Designing a nanobody against a bacterial thioesterase domain-containing protein

The target is a bacterial thioesterase domain-containing protein: MPEFKFSIPMKVRIDDLNYGNHVGYQIYLVYFQQARIAYLAQFGFSEMNINGYGMIISEANCRYKQELFFGDDIIIECRVSELKSKLFIMDYRIMKAAKICALGFTANMCFDYSKKRAVSLPHDFIRLIQEFEGIENK

The starting nanobody, numbered sequentially like the target: EVQLQESGGGLVQAGGSLRLSCAASGSVSGITGMGWYRQAPGKQREVVAVIPANGKIIYVDSVKGRFTISRDNAKNTVYLQMNSLKPEDTAVYYCNVNSFGNPGYTEWGKGTLVTVSS

Co-folded model of the target and the binder:
Amino acid sequence: MPEFKFSIPMKVRIDDLNYGNHVGYQIYLVYFQQARIAYLAQFGFSEMNINGYGMIISEANCRYKQELFFGDDIIIECRVSELKSKLFIMDYRIMKAAKICALGFTANMCFDYSKKRAVSLPHDFIRLIQEFEGIENK
Amino acid sequence: EVQLQESGGGLVQAGGSLRLSCAASGSVSGITGMGWYRQAPGKQREVVAVIPANGKIIYVDSVKGRFTISRDNAKNTVYLQMNSLKPEDTAVYYCNVNSFGNPGYTEWGKGTLVTVSS
Repeated sequence: MPEFKFSIPMKVRIDDLNYGNHVGYQIYLVYFQQARIAYLAQFGFSEMNINGYGMIISEANCRYKQELFFGDDIIIECRVSELKSKLFIMDYRIMKAAKICALGFTANMCFDYSKKRAVSLPHDFIRLIQEFEGIENK
Repeated sequence: EVQLQESGGGLVQAGGSLRLSCAASGSVSGITGMGWYRQAPGKQREVVAVIPANGKIIYVDSVKGRFTISRDNAKNTVYLQMNSLKPEDTAVYYCNVNSFGNPGYTEWGKGTLVTVSS
């Protein structure tokens, strides 16, 4: 199991709930996004600016283990598990105390919005992620 | 809500040194990441040195062994000691801080110019 080296705390808000008075299934993806934004920000990046390029999501996955309720304190962990030519895979884990509440991943493509096409991951981005995650050079 | 003040830029000869400072004020609790970035004319802003959430400092290869990032948590200040400066280090240097709390935030300084003459 790869180690998670990054996380953010979050408190479940009333607006996160669905009709059944628990967090809506789509909101887990919003939680993943919050962690991803923070992850990128620690390097001075954003979803709109990774060395001058943006990103788009080509695939998202979430497996639900435990319901979340208003007022729950959760930890959202994320990591980059793979670096490919034009995309990076991020894994996510949502914890409530010692319990896994959700697992998932996103496939994130580096994207040139002005030319509307995917581009190679910038070299500085790759180097920073490799050093942070401990991923060997390919 | 958080305000950043950079200082320490200026003109220096190649081989010289400068120390940049970035003081954070305002609602500064919860700062978890800090870094220095630079932008040369006509280029994208690039990472110089960062202290990410896990505290393990990362430098871009072109400055390793020459630049040192450090922080003073009591003063909410991050520093960049720049030694053995080269003309290619000429840029506007920006400080960035971020918090991963709720609400989270990210703030950029206005920048300080470093000019290295040959």

All structures and binding outcomes here are computed predictions, not measurements.

1. We substitute N to V at binder position 54 and N to D at position 102. N54, in CDR2, rests on target F132; N102, in CDR3, grazes target K11 and R13. This binder should bind far less avidly than the starting design, which remains our template, the best design so far. No reliable pose emerges, so contacts cannot explain the loss.

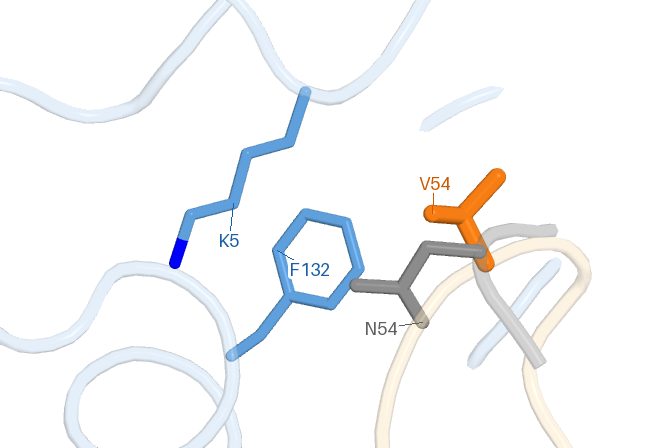
N to V at position 54 near target K5 and F132, with the old side chain gray, the new orange and the target blue. Dashes in these pictures mark polar contacts in a single prediction; the text goes by what most predictions agree on, which may be fewer bonds.

2. Next come I to V at position 58 and F to M at position 100. I58 lies against target L128, E131 and F132, and F100 against target F6, I8, A38 and Q42. The substitutions leave a much weaker predicted binder, with no dependable pose. Trimming two hydrophobic side chains may remove too much packing.

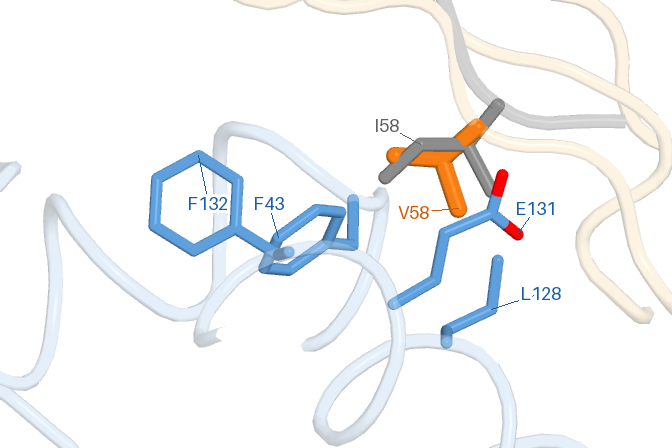
I to V at position 58, with target F43, L128, E131 and F132.

3. This step makes N to E at position 96 and F to E at position 100. N96 skims target A41 and G44, while F100 covers the patch around target F6 and I8. Predicted affinity is severely compromised, and the binder's placement becomes uncertain. Burying charge on a largely nonpolar surface is a plausible cost.

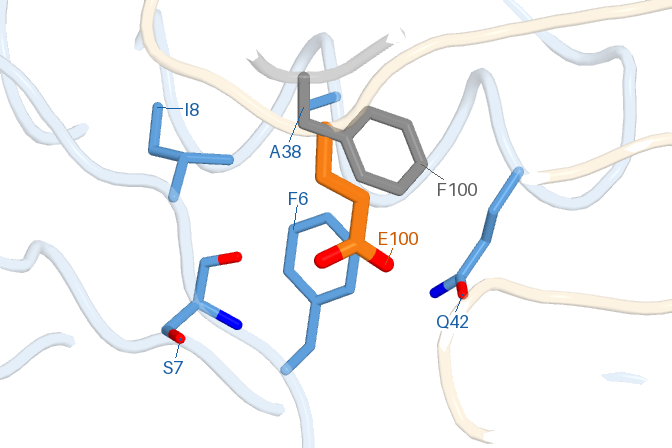
F to E at position 100, laid onto the template's pose near target F6, I8 and A38.

4. We try P to V at position 52, which touches target Q42 and F132, with F to Y at position 100, on the target's F6 and I8 patch. The variant should bind about as avidly as the template and is not kept. V52 adds target F43, while Y100 loses target Q42, so the effects may cancel.

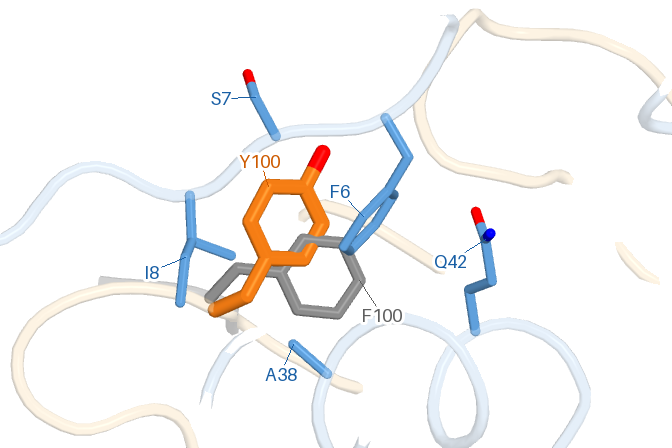
F to Y at position 100, with target F6, I8, A38 and Q42.

5. Consider T to Y at position 32 and I to L at position 58. T32, in CDR1, has no lasting target contact; I58 meets target L128, E131 and F132. The pair leaves a much stronger predicted binder, which becomes the template. Y32 packs against target F6, A38 and Q42 and hydrogen-bonds to the A38 backbone, while binder F100 trades target F6 and Q42 for P9. L58 additionally reaches target F43. Fuller packing probably helps, though we cannot divide the credit.

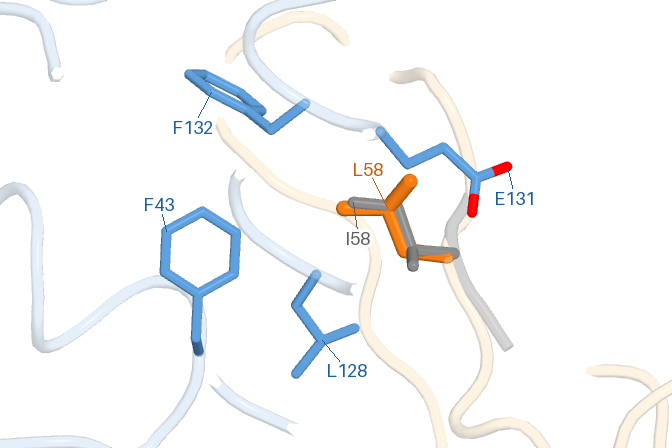
I to L at position 58, with target F43, L128, E131 and F132.

6. We make P to R at position 52 and N to F at position 98. P52 contacts target Q42 and F132; N98 contacts target A41. Computed affinity falls sharply, and the template stands. The binder shifts, putting R52 on target F6 and F98 on target Q42, and its Y32 loses the backbone hydrogen bond. The larger side chains may not fit the earlier pose.

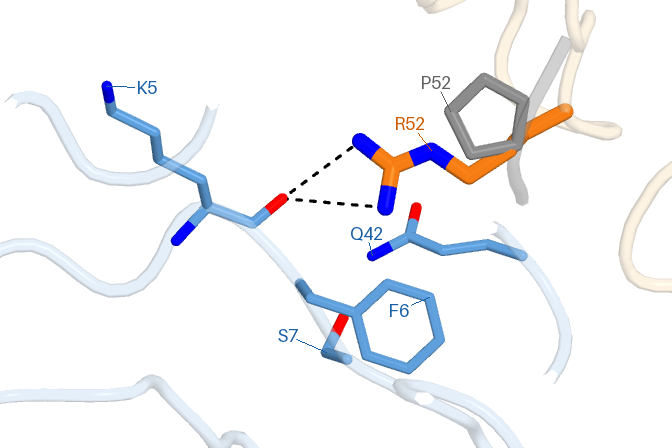
P to R at position 52 near target F6 and Q42, with the old binder laid onto the new pose.

7. Now take P to N at position 52 and L to W at position 58. P52 sits on target Q42 and F132, and L58 on target F43, L128, E131 and F132. This binder should bind far less avidly than the template and is dropped. It has no trustworthy pose; asparagine's polarity or tryptophan's bulk could be responsible.

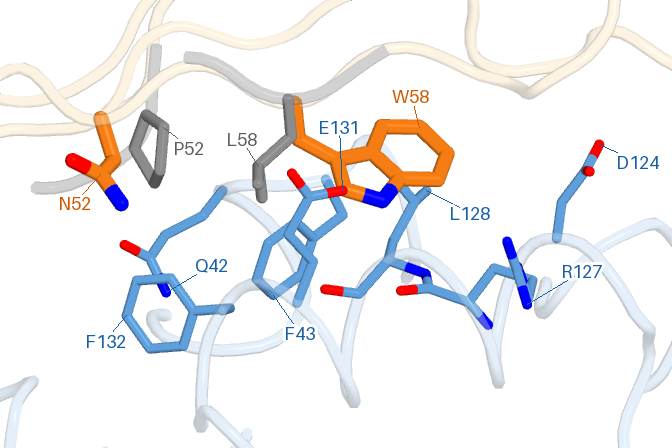
L to W at position 58 and P to N at position 52, laid onto the template's pose near target F43, L128 and F132.

8. We substitute Y to H at position 32 and L to I at position 58. Y32 engages target F6, A38 and Q42, while L58 lies among target F43, L128, E131 and F132. The result is a much weaker predicted binder, so the template stays. H32 makes no steady contact and I58 misses target F43, apparently undoing the gains of step 5.

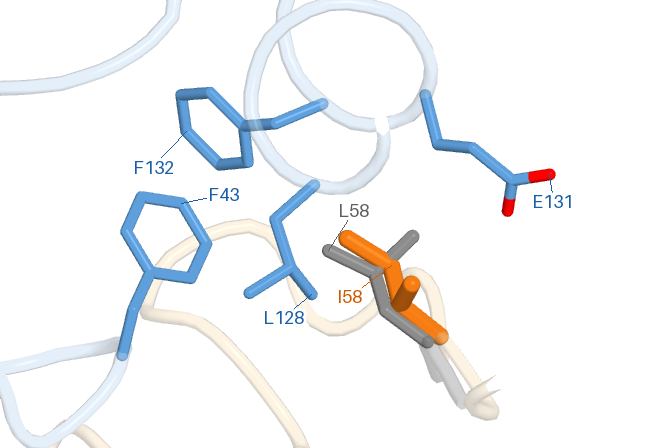
L to I at position 58, with target F43, L128, E131 and F132.

9. This step pairs A to G at position 53 with L to F at position 58. A53 touches target F6, and its backbone hydrogen-bonds to target Q42; L58 occupies the patch around target F43 and L128. Modelled affinity is badly compromised, and neither is kept. F58 retains leucine's partners, but G53 disengages, the pose shifts, and binder Y32 leaves target F6 and A38. A looser loop or the larger ring may displace the binder.

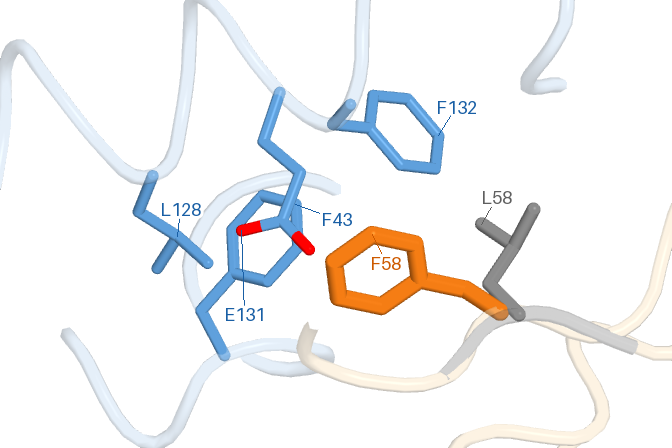
L to F at position 58 near target F43, L128 and F132, with the old binder laid onto the new pose.

10. In CDR3, we make P to I at position 103 and G to V at position 104. P103 brushes target Q34 and A38, and G104 target I37, A38 and A41. The variant should bind about as avidly as the template, which stays. V104 packs against target A38 while I103 finds no steady partner, suggesting a tolerant edge of the interface.

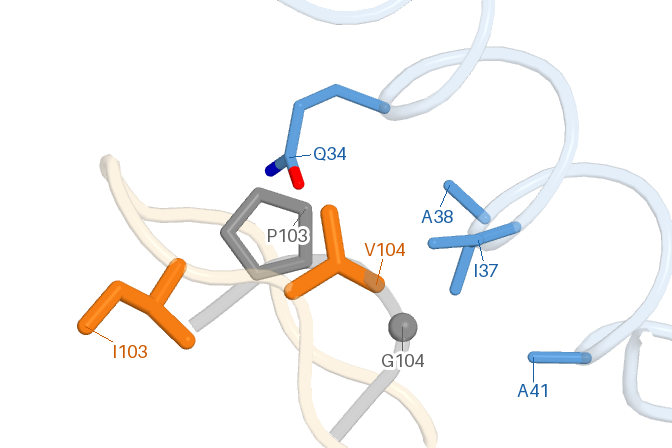
G to V at position 104 and P to I at position 103, with target Q34, I37, A38 and A41.

11. We try A to H at position 53 alone, where alanine meets target F6 and Q42. This leaves a weaker predicted binder and is discarded. H53 preserves both contacts, but binder L58 loses target F132. The bulkier residue may nudge CDR2 out of its best fit.

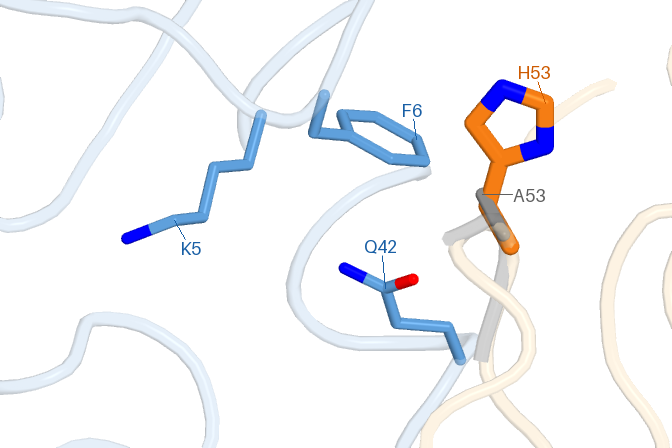
A to H at position 53, with target K5, F6 and Q42.

12. We try P to V at position 52 alone, where proline meets target Q42 and F132. Predicted affinity is improved, and this becomes the template. V52 keeps both partners and adds target F43, although binder Y37 stops packing on that ring and binder N54 leaves target F132. Valine's branched, nonpolar side chain probably fits the two target rings better.

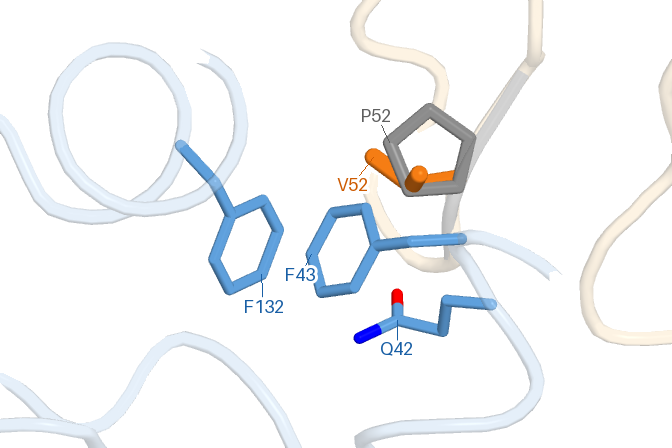
P to V at position 52, with target Q42, F43 and F132.

13. Next are V to P at position 52 and G to F at position 104. V52 contacts target Q42, F43 and F132; G104 grazes target I37 and A41. The binder should bind about as avidly as the template, which is retained. P52 loses target F43, F104 still only grazes, and binder Y105 gains a hydrogen bond to target Q34. Given step 12, the CDR3 change may offset the loss of valine.

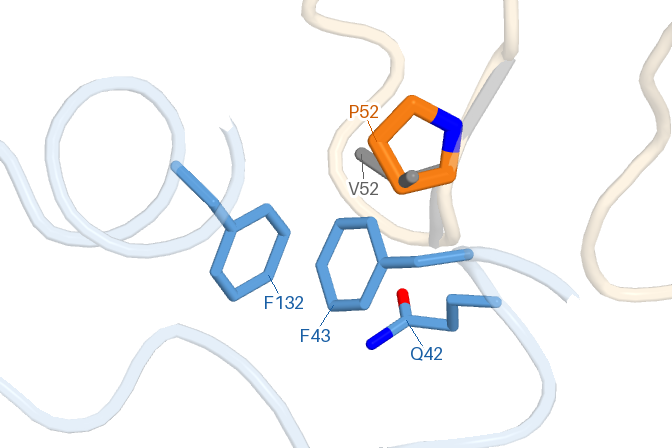
V to P at position 52, with target Q42, F43 and F132.

14. We substitute F to Y at position 100, where the ring now rests on target I8 and P9. This leaves a roughly equal predicted binder, and the template is unchanged. Y100 has the same partners, so its hydroxyl seems to add little.

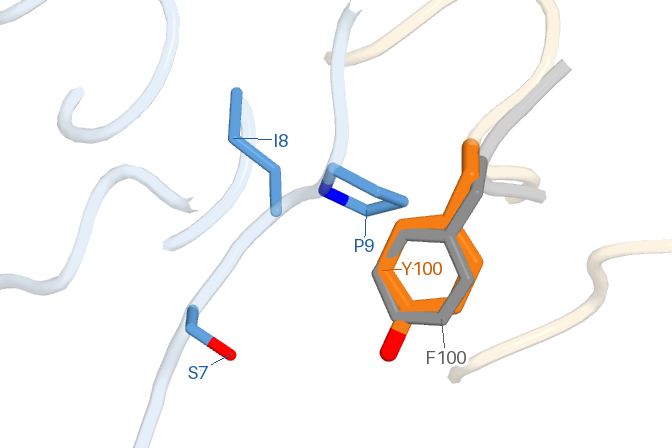
F to Y at position 100, with target S7, I8 and P9.

15. Consider Y to R at position 32 and K to R at position 56. Y32 lies against target F6, A38 and Q42; K56 touches target E131 and hydrogen-bonds to its backbone. Expected affinity is greatly compromised, so both are dropped. R32 exchanges tyrosine's contacts for a hydrogen bond to the target's S7 backbone, and R56 bonds to the backbone of target E131 and F132. Binder F100 leaves target I8 and P9. The new hydrogen bonds apparently cannot repay the lost packing.

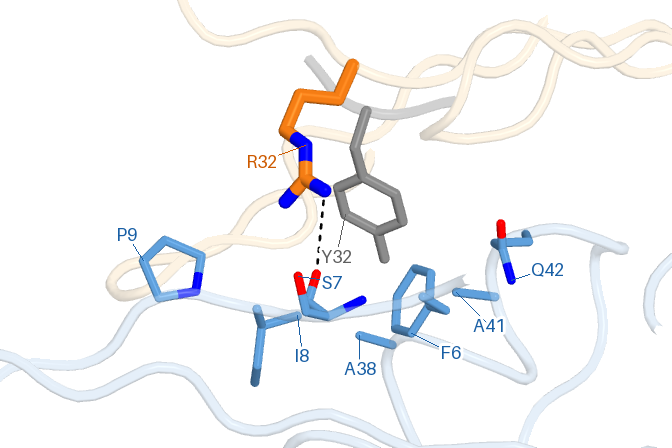
Y to R at position 32, with target F6, S7, A38 and Q42.

16. We make Y to L at position 32 and V to L at position 50. Y32 contacts target F6, A38 and Q42, and V50 contacts target F43. The variant should bind far less avidly than the template and is not kept. L50 still meets target F43, but L32 lacks the contact with target F6 and the backbone hydrogen bond. Those losses are a likely cause, though crowding by L50 may contribute.

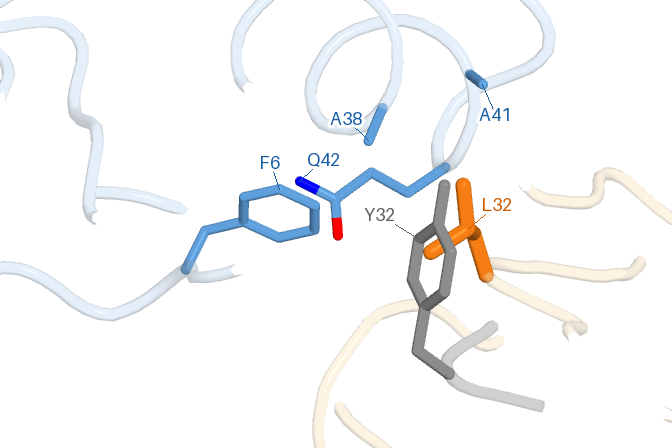
Y to L at position 32, with target F6, A38, A41 and Q42.

The best design, predicted to bind far better than the start, carries T to Y at position 32, P to V at position 52 and I to L at position 58: EVQLQESGGGLVQAGGSLRLSCAASGSVSGIYGMGWYRQAPGKQREVVAVIVANGKILYVDSVKGRFTISRDNAKNTVYLQMNSLKPEDTAVYYCNVNSFGNPGYTEWGKGTLVTVSS

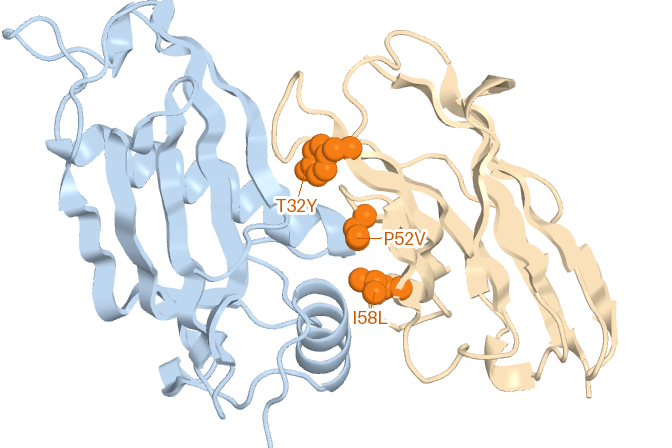
The final complex, with the target pale blue, the binder pale orange and the substituted side chains as orange spheres.

For this target, the predictions favor closely fitted packing on two patches. Around target F6 and A38, they favor tyrosine at binder position 32, offering both a ring and a hydrogen bond, with a small alanine at 53 and either phenylalanine or tyrosine at 100. Around target F43, L128 and F132, they favor modest aliphatic side chains: valine at binder position 52 and leucine at 58. Salt bridges from binder D61 to target R127 and from binder K64 to target E131 flank this patch, though neither position is varied.

The predictions disfavor histidine at binder position 53. They also disfavor designs that replace Y32 with histidine, arginine or leucine, put polar residues at 52 or aromatic rings at 58, or remove the ring at 100, although these warnings all rest on paired substitutions.